Client: The target is a bacterial DUF5615 domain-containing protein: MKFLLDANVRHSVGTFLESEGYDVRFLAGTAEHGLSDSDALALATRESRILITNDKDFGQLIFRQKLPHKGVILFRLSEESRASYLGRLKSIVEMYNDRLVDHFVVVTDEHVRFR

The starting minibinder is: QTKKELADAVDDFYDELEEKYGGEPTKEDKEAVVKFMEENGIDEEYIELIRSIDEEELDEAYNIFFVEYWLPLQ

In silico complex, binder last:
């Protein structure tokens, strides 16, 4: 699996995925840092990457505007700590693996929901 | 109703829809979504939008509920 880490997502999310052997592209600190949500989604889609984001507006792009995607993981956690994000991330990658591809996956404190 | 309490109620309702119907949306699913929204004081614009959906596009009712109602509460 390949990932694109949205600029506002905690950097350690991406470095954890790299430590597990995944190909990760980071937006933060690059020329692409300022991409609009639609351009970030298009980049992820073009490179066959699952987009990791905290921005719920991607739901509108995908389900109302019908923009293509190769997978999205949207984090909606109440605690924004490194441990909280990494704990949830590790769990969903281990449990779901390639089921994460081509789905809009919302990760909350209590649920993992696939669309 | 607090934002948290509404979000919990919406989560419970969404779980019931997925568990009960499991797959392709039905006319009963659309009616259940509308009824839930009416009982929880949701803007009539969303209710009318869902009511206008043709039976051949019933998954749009789930998309509207998911994007316009459930997701903003998360």
């Amino acid at each position: 699996m390949k990932f694109l880490l949205d600029a506002n997502v905690r950097h350690s999310v991406g470095t954890f995925l790299e430590s597990e052997g995944y190909d990760v592209r980071f937006l933060a600190g690059t020329a692409e840092h300022g991409l609009s949500d639609s351009d970030a989604l298009a980049l992820a889609t073009r490179e066959s990457r699952i987009l990791i984001t905290n921005d719920k507006d991607f739901g509108q792009l995908i389900f109302r505007q019908k923009l293509p995607h190769k997978g999205v993981i949207l984090f909606r956690l109440s605690e924004e700590s490194r441990a909280s994000y990494l704990g949830r991330l590790k769990s969903i990658v281990e449990m779901y693996n390639d089921r994460l591809v081509d789905h809009f996956v919302v990760v909350t404190d209590e649920h993992v929901r696939f669309r | 109703q607090t934002k948290k309490e509404l979000a919990d109620a919406v989560d419970d309702f969404y779980d019931e829809l997925e568990e009960k119907y499991g797959g392709e949306p039905t006319k009963e699913d659309k009616e259940a979504v509308v009824k839930f929204m009416e009982e929880n004081g949701i803007d009539e614009e969303y209710i009318e939008l869902i009511r206008s959906i043709d039976e051949e596009e019933l998954d749009e009712a789930y998309n509207i509920f998911f994007v316009e109602y459930w997701l903003p509460l998360q």

Consultant: Every structure and binding outcome here is computed, not measured.

Client: Should N63F with L71M be considered a gain-of-binding variant?

Consultant: No, it is predicted to lose binding. The binder's Asn63 hydrogen-bonds to target Arg115, which phenylalanine cannot do, and its Leu71 nestles against target Lys56, Leu74 and Val106. The variant has no reliable pose, and either swap could be responsible.

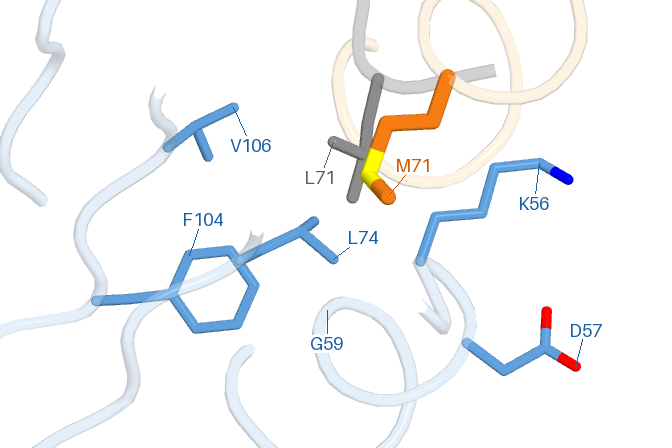
L71M overlaid on the earlier pose near target Lys56, Leu74 and Val106, with the old side chain gray, the new orange and target residues blue. Here and below, any dashes link polar atoms that lie close in one sampled model; the text counts only contacts that most of the models share.

Client: Tell me if Y62F with Q74M compromises binding.

Consultant: No, predicted binding is intact, but no better. Phe62 only grazes target Arg115, where tyrosine rested, and Met74 keeps target Thr108 but loses Arg76. Those lost contacts seem dispensable, and the starting design remains the baseline.

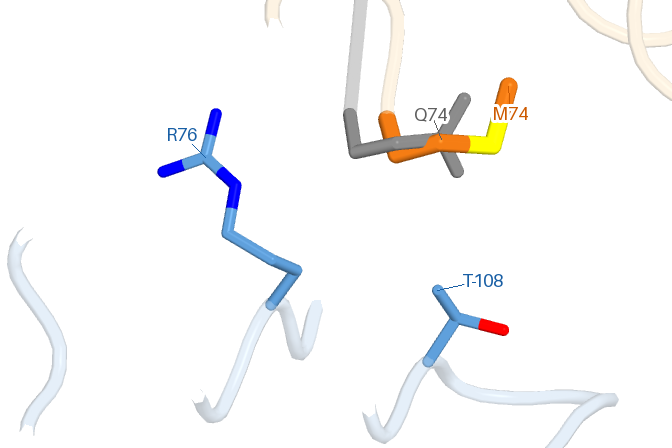
Q74M beside target Arg76 and Thr108.

Client: Is binding better after F66R with V67Q, or not?

Consultant: It's predicted to be worse. Binder Phe66 lies against target Phe63, Phe104 and Arg115, and Val67 against target Gly59, Gln60, Phe63 and Arg64. No dependable pose emerges, plausibly because polar replacements suit this largely oily patch poorly.

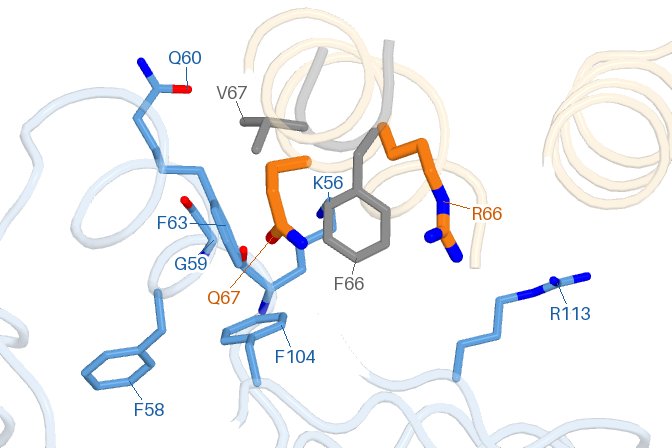
F66R and V67Q overlaid on the earlier pose near target Phe63 and Phe104.

Client: Does Y21R undermine what the baseline does well?

Consultant: No, it builds on it with a large predicted gain, and becomes the baseline. Neither side chain holds a target contact, so the effect looks indirect. Binder Asp11, Asp15 and Glu18 gain salt bridges to target Arg115, while Asn63 loses its hydrogen bond there. The first helix may sit differently.

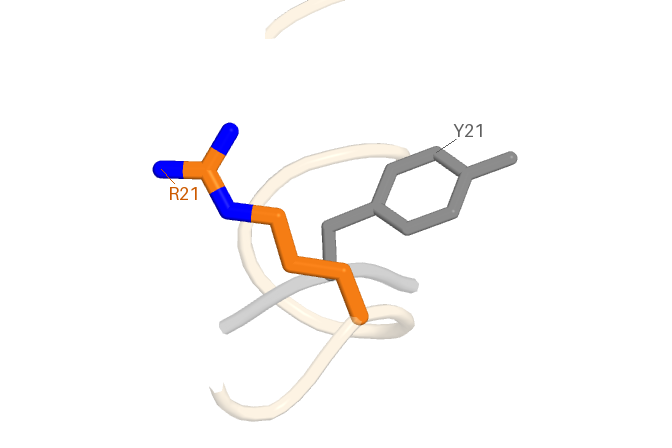
Y21R, with the old binder overlaid on the new pose and no target residue nearby.

Client: How does L6A with A32E compare with the baseline in affinity?

Consultant: It matches it closely in the predictions. Neither position engages the target, before or after. Binder Leu71 picks up target Arg76, and Pro72 target Lys56, without evident benefit, so neither swap is kept.

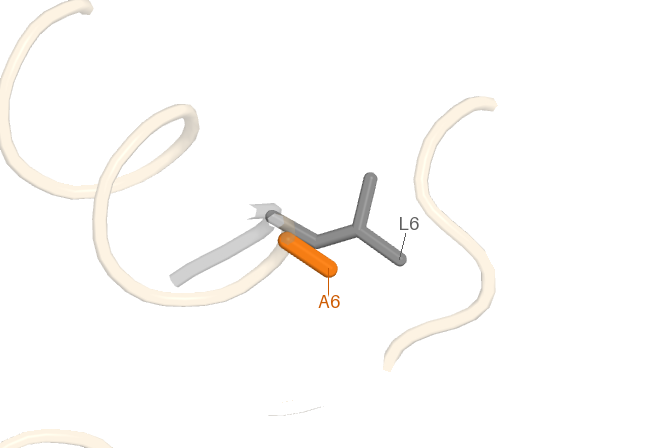
L6A, with no target residue nearby.

Client: Does L6A alone count as a gain of binding?

Consultant: No, it is predicted to be neutral and is left out. Neither leucine nor alanine has a lasting target contact here. The previous step's tie suggests A32E also does little in that setting.

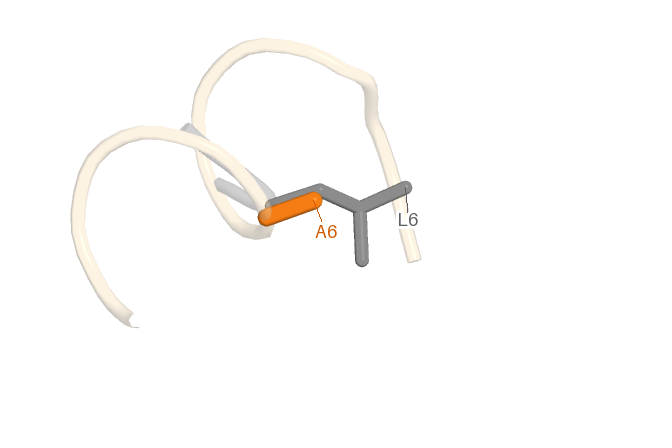
L6A alone, with no target residue nearby.

Client: Tell me if E18V with L71R compromises binding.

Consultant: Yes, predicted binding is badly compromised. Valine cannot keep Glu18's salt bridge to target Arg115, and arginine puts charge where Leu71 meets the target's hydrophobic Leu74, Phe104 and Val106. Both could hurt, but the pose is too uncertain to read.

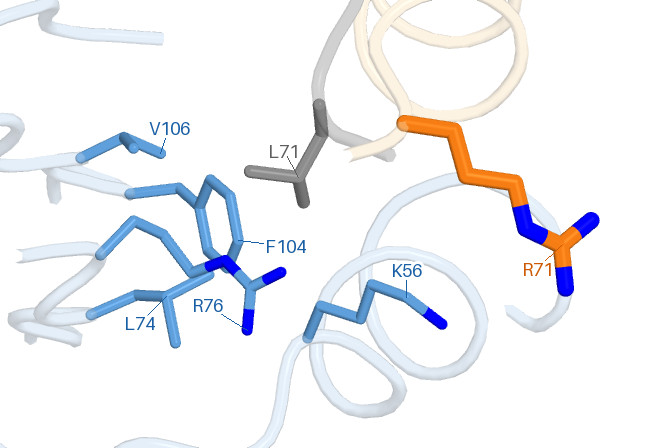
L71R overlaid on the earlier pose near target Leu74, Phe104 and Val106.

Client: Is binding better after Y62W with Q74H?

Consultant: No, it's expected to be worse. Trp62 merely brushes target Arg115, and His74 trades Gln74's firm contact with target Thr108 for glancing ones with Arg76, Thr108 and His111. Binder Lys4 and Asp15 also lose salt bridges to target Glu110 and Arg113. The bulkier rings may shift the fit.

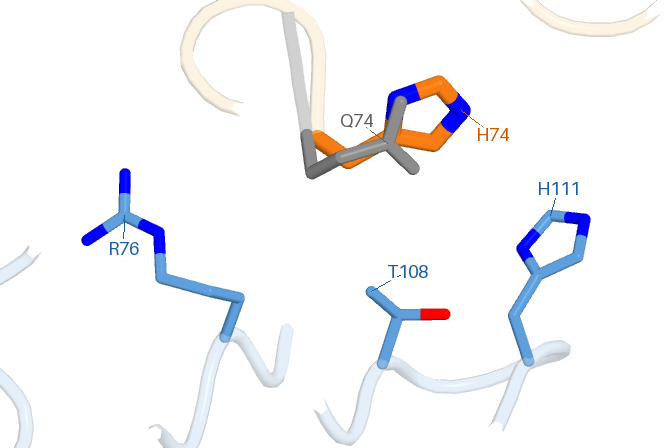
Q74H beside target Arg76, Thr108 and His111.

Client: Does K4Y with E68S undermine the baseline?

Consultant: Yes, severely, by prediction. Binder Lys4 pairs with target Glu110, while Glu68 hydrogen-bonds to target Gln60 and pairs with Arg64. Neither uncharged replacement holds a contact, so two polar anchors vanish together.

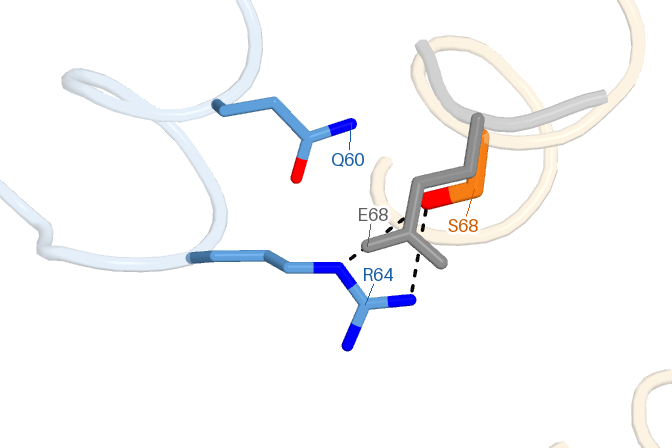
E68S near target Gln60 and Arg64.

Client: How does I64D compare with the baseline?

Consultant: Its predicted affinity falls far short. Binder Ile64 leans on target Arg64, and aspartate forms a salt bridge instead, while the bridges from Lys4 to target Glu110 and Asp15 to target Arg115 disappear. Arginine has a greasy stem as well as a charged tip, and nonpolar contact seems worth more here.

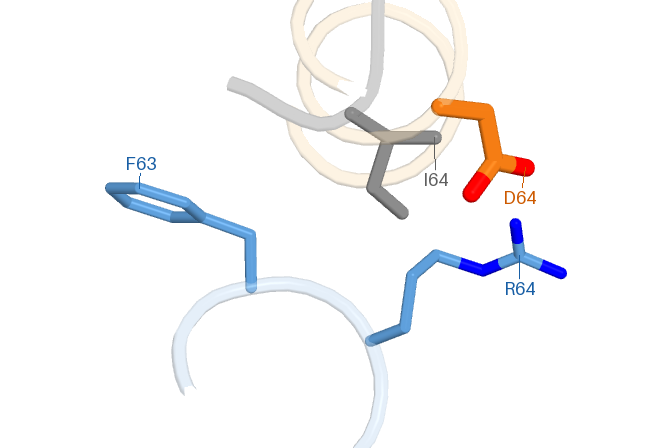
I64D beside target Phe63 and Arg64.

Client: Should Y62E be considered a gain-of-binding variant?

Consultant: No, the predicted loss is large. Glu62 forms a salt bridge to target Arg115 where the tyrosine ring lay, and binder Lys4 and Asp15 lose their bridges to target Glu110 and Arg113. Again, charge pairing appears a poor substitute for packing.

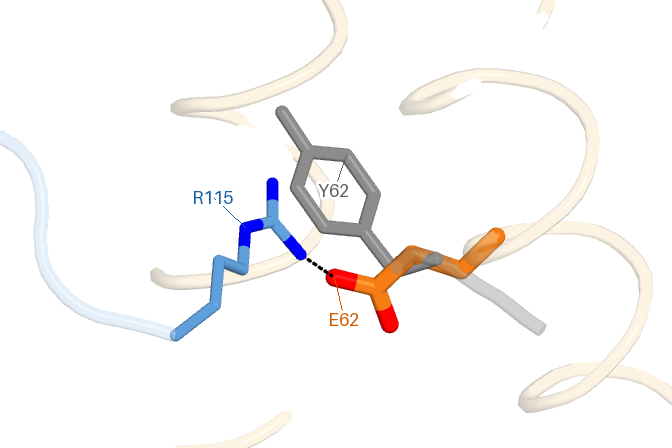
Y62E beside target Arg115.

Client: Tell me if D11L with N63D compromises binding.

Consultant: Yes, in the predictions it does. Leu11 rests on target Arg113, giving up Asp11's salt bridges to Arg113 and Arg115. Asp63 keeps asparagine's contact with target Phe63 and adds a bridge to Arg115, but binder Asp15 loses its own, so the gain may simply be offset.

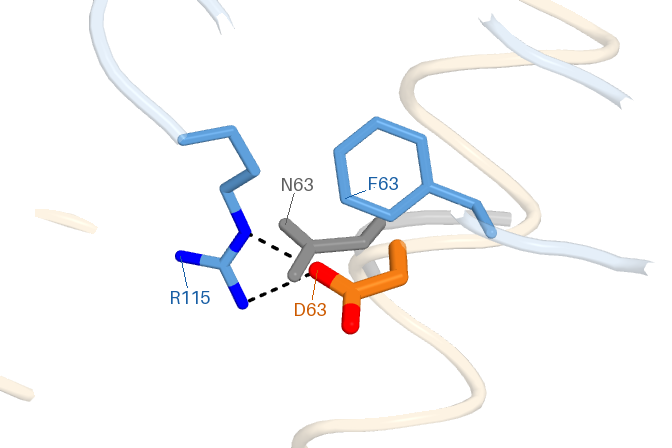
N63D beside target Phe63 and Arg115.

Client: Is binding better after E68D with L71K, or not?

Consultant: It's modelled as far worse, with no trustworthy pose. Aspartate shortens Glu68's reach toward target Gln60 and Arg64, and lysine brings charge to Leu71's hydrophobic site. Every replacement of Leu71 so far loses, though always alongside another swap.

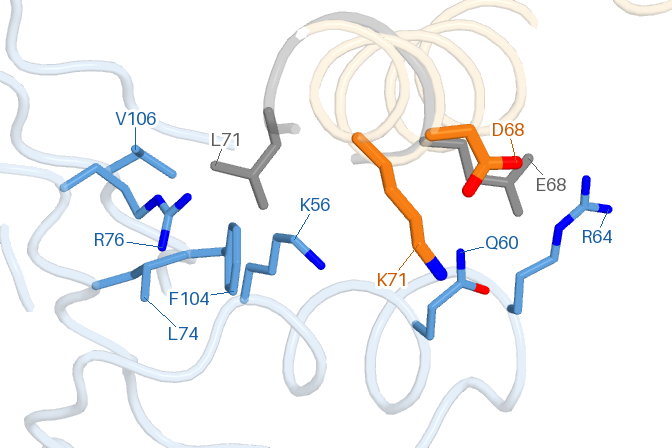
E68D and L71K overlaid on the earlier pose near target Gln60, Arg64, Leu74 and Phe104.

Client: Does E68P undermine the baseline?

Consultant: Yes, predicted binding drops sharply, and the pose becomes uncertain. Proline cannot reproduce Glu68's bonds to target Gln60 and Arg64, and it may kink the binder's fourth helix, which carries the hydrophobic contacts.

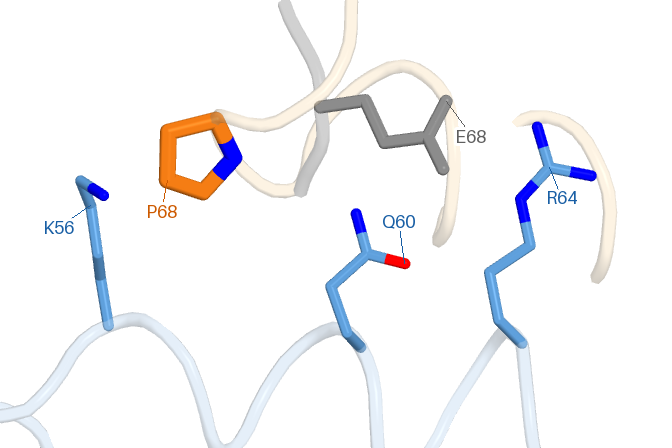
E68P overlaid on the earlier pose near target Gln60 and Arg64.

Client: How does D11L alone compare with the baseline?

Consultant: It falls short in predicted affinity. Leu11 again exchanges salt bridges to target Arg113 and Arg115 for packing on Arg113. Binder Asp8 picks up a bridge to Arg113, apparently without compensating. Leucine therefore loses even without N63D.

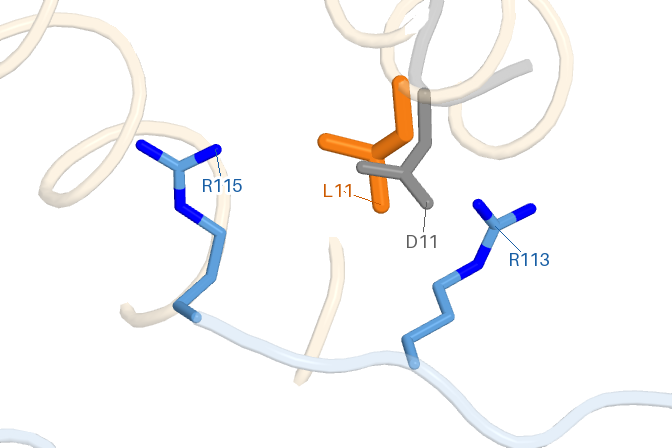
D11L beside target Arg113 and Arg115.

Client: Is D11A with A32E a gain-of-binding variant?

Consultant: Yes, it gains greatly in predicted binding and becomes the baseline. Ala11 also trades aspartate's bridges for packing on target Arg113. Binder Asp8 now pairs with Arg113 and touches target His111, and Tyr14 lies against target Arg115. Since leucine loses here, a small side chain may let the helix settle closer. Glu32 makes no steady contact, which points toward D11A, but that swap is not isolated.

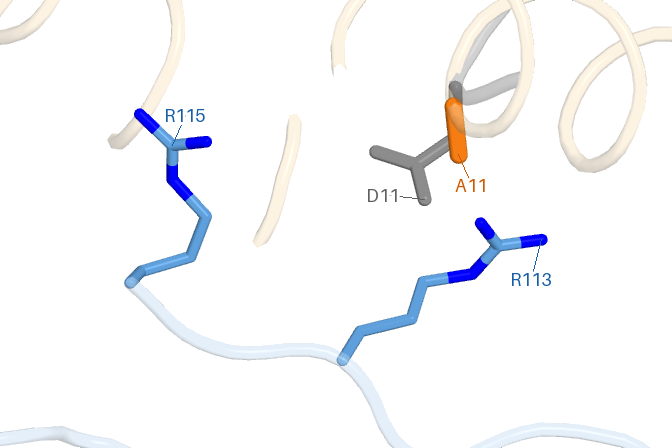
D11A beside target Arg113 and Arg115.

Client: Tell me if A11D with E68D compromises binding.

Consultant: Yes, heavily, according to the predictions. Asp11 regains both arginine bridges, but binder Asp8 and Tyr14 lose their new contacts. Asp68 keeps glutamate's bonds to target Gln60 and Arg64 but no longer packs against Gln60. A small residue at 11 again looks preferable, though the shorter acid could share the blame.

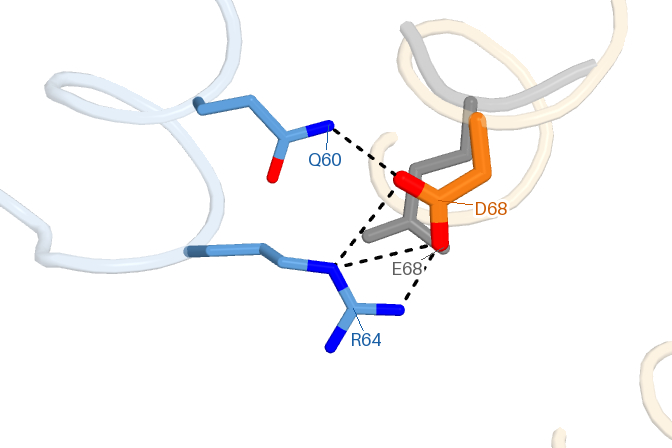
E68D beside target Gln60 and Arg64.

Client: Which design is best overall?

Consultant: The one carrying Y21R, D11A and A32E, which has a confident modelled interface and is predicted to bind far better than the start: QTKKELADAVADFYDELEEKRGGEPTKEDKEEVVKFMEENGIDEEYIELIRSIDEEELDEAYNIFFVEYWLPLQ

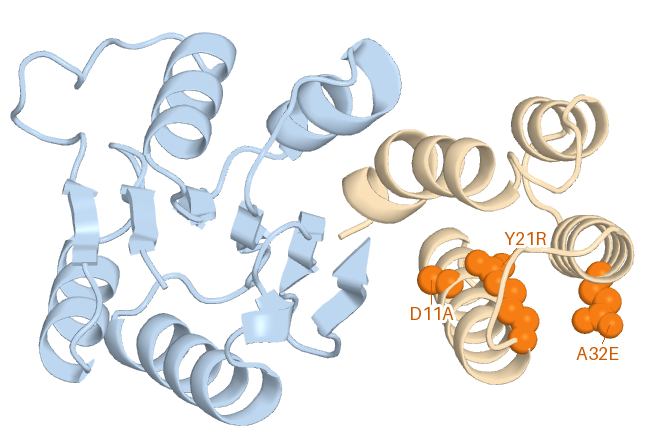
The final complex, with the target pale blue, the binder pale orange and the changed side chains as orange spheres.

Client: What does this target want from a binder?

Consultant: The predictions favor a hydrophobic face on the binder's fourth helix, with Phe66, Val67, Trp70 and Leu71 covering target Phe63, Leu74, Phe104 and Val106. Beside it, they favor an aromatic at 62 against target Arg115, isoleucine at 64 against target Arg64, and glutamate at 68 reaching target Gln60 and Arg64.

On the first helix, the favored design pairs Asp8, Asp12 and Asp15 with target Arg113, Glu18 with target Arg115, and Lys4 with target Glu110. It has a small alanine at 11, and arginine at 21 seems to help indirectly.

The predictions argue against acids at 62 or 64, leucine at 11 and proline at 68. From paired swaps only, they also discourage polar or charged residues at 66, 67 and 71, and shorter side chains at 68. Despite this target's many arginines, an extra salt bridge is not expected to repay the loss of good packing.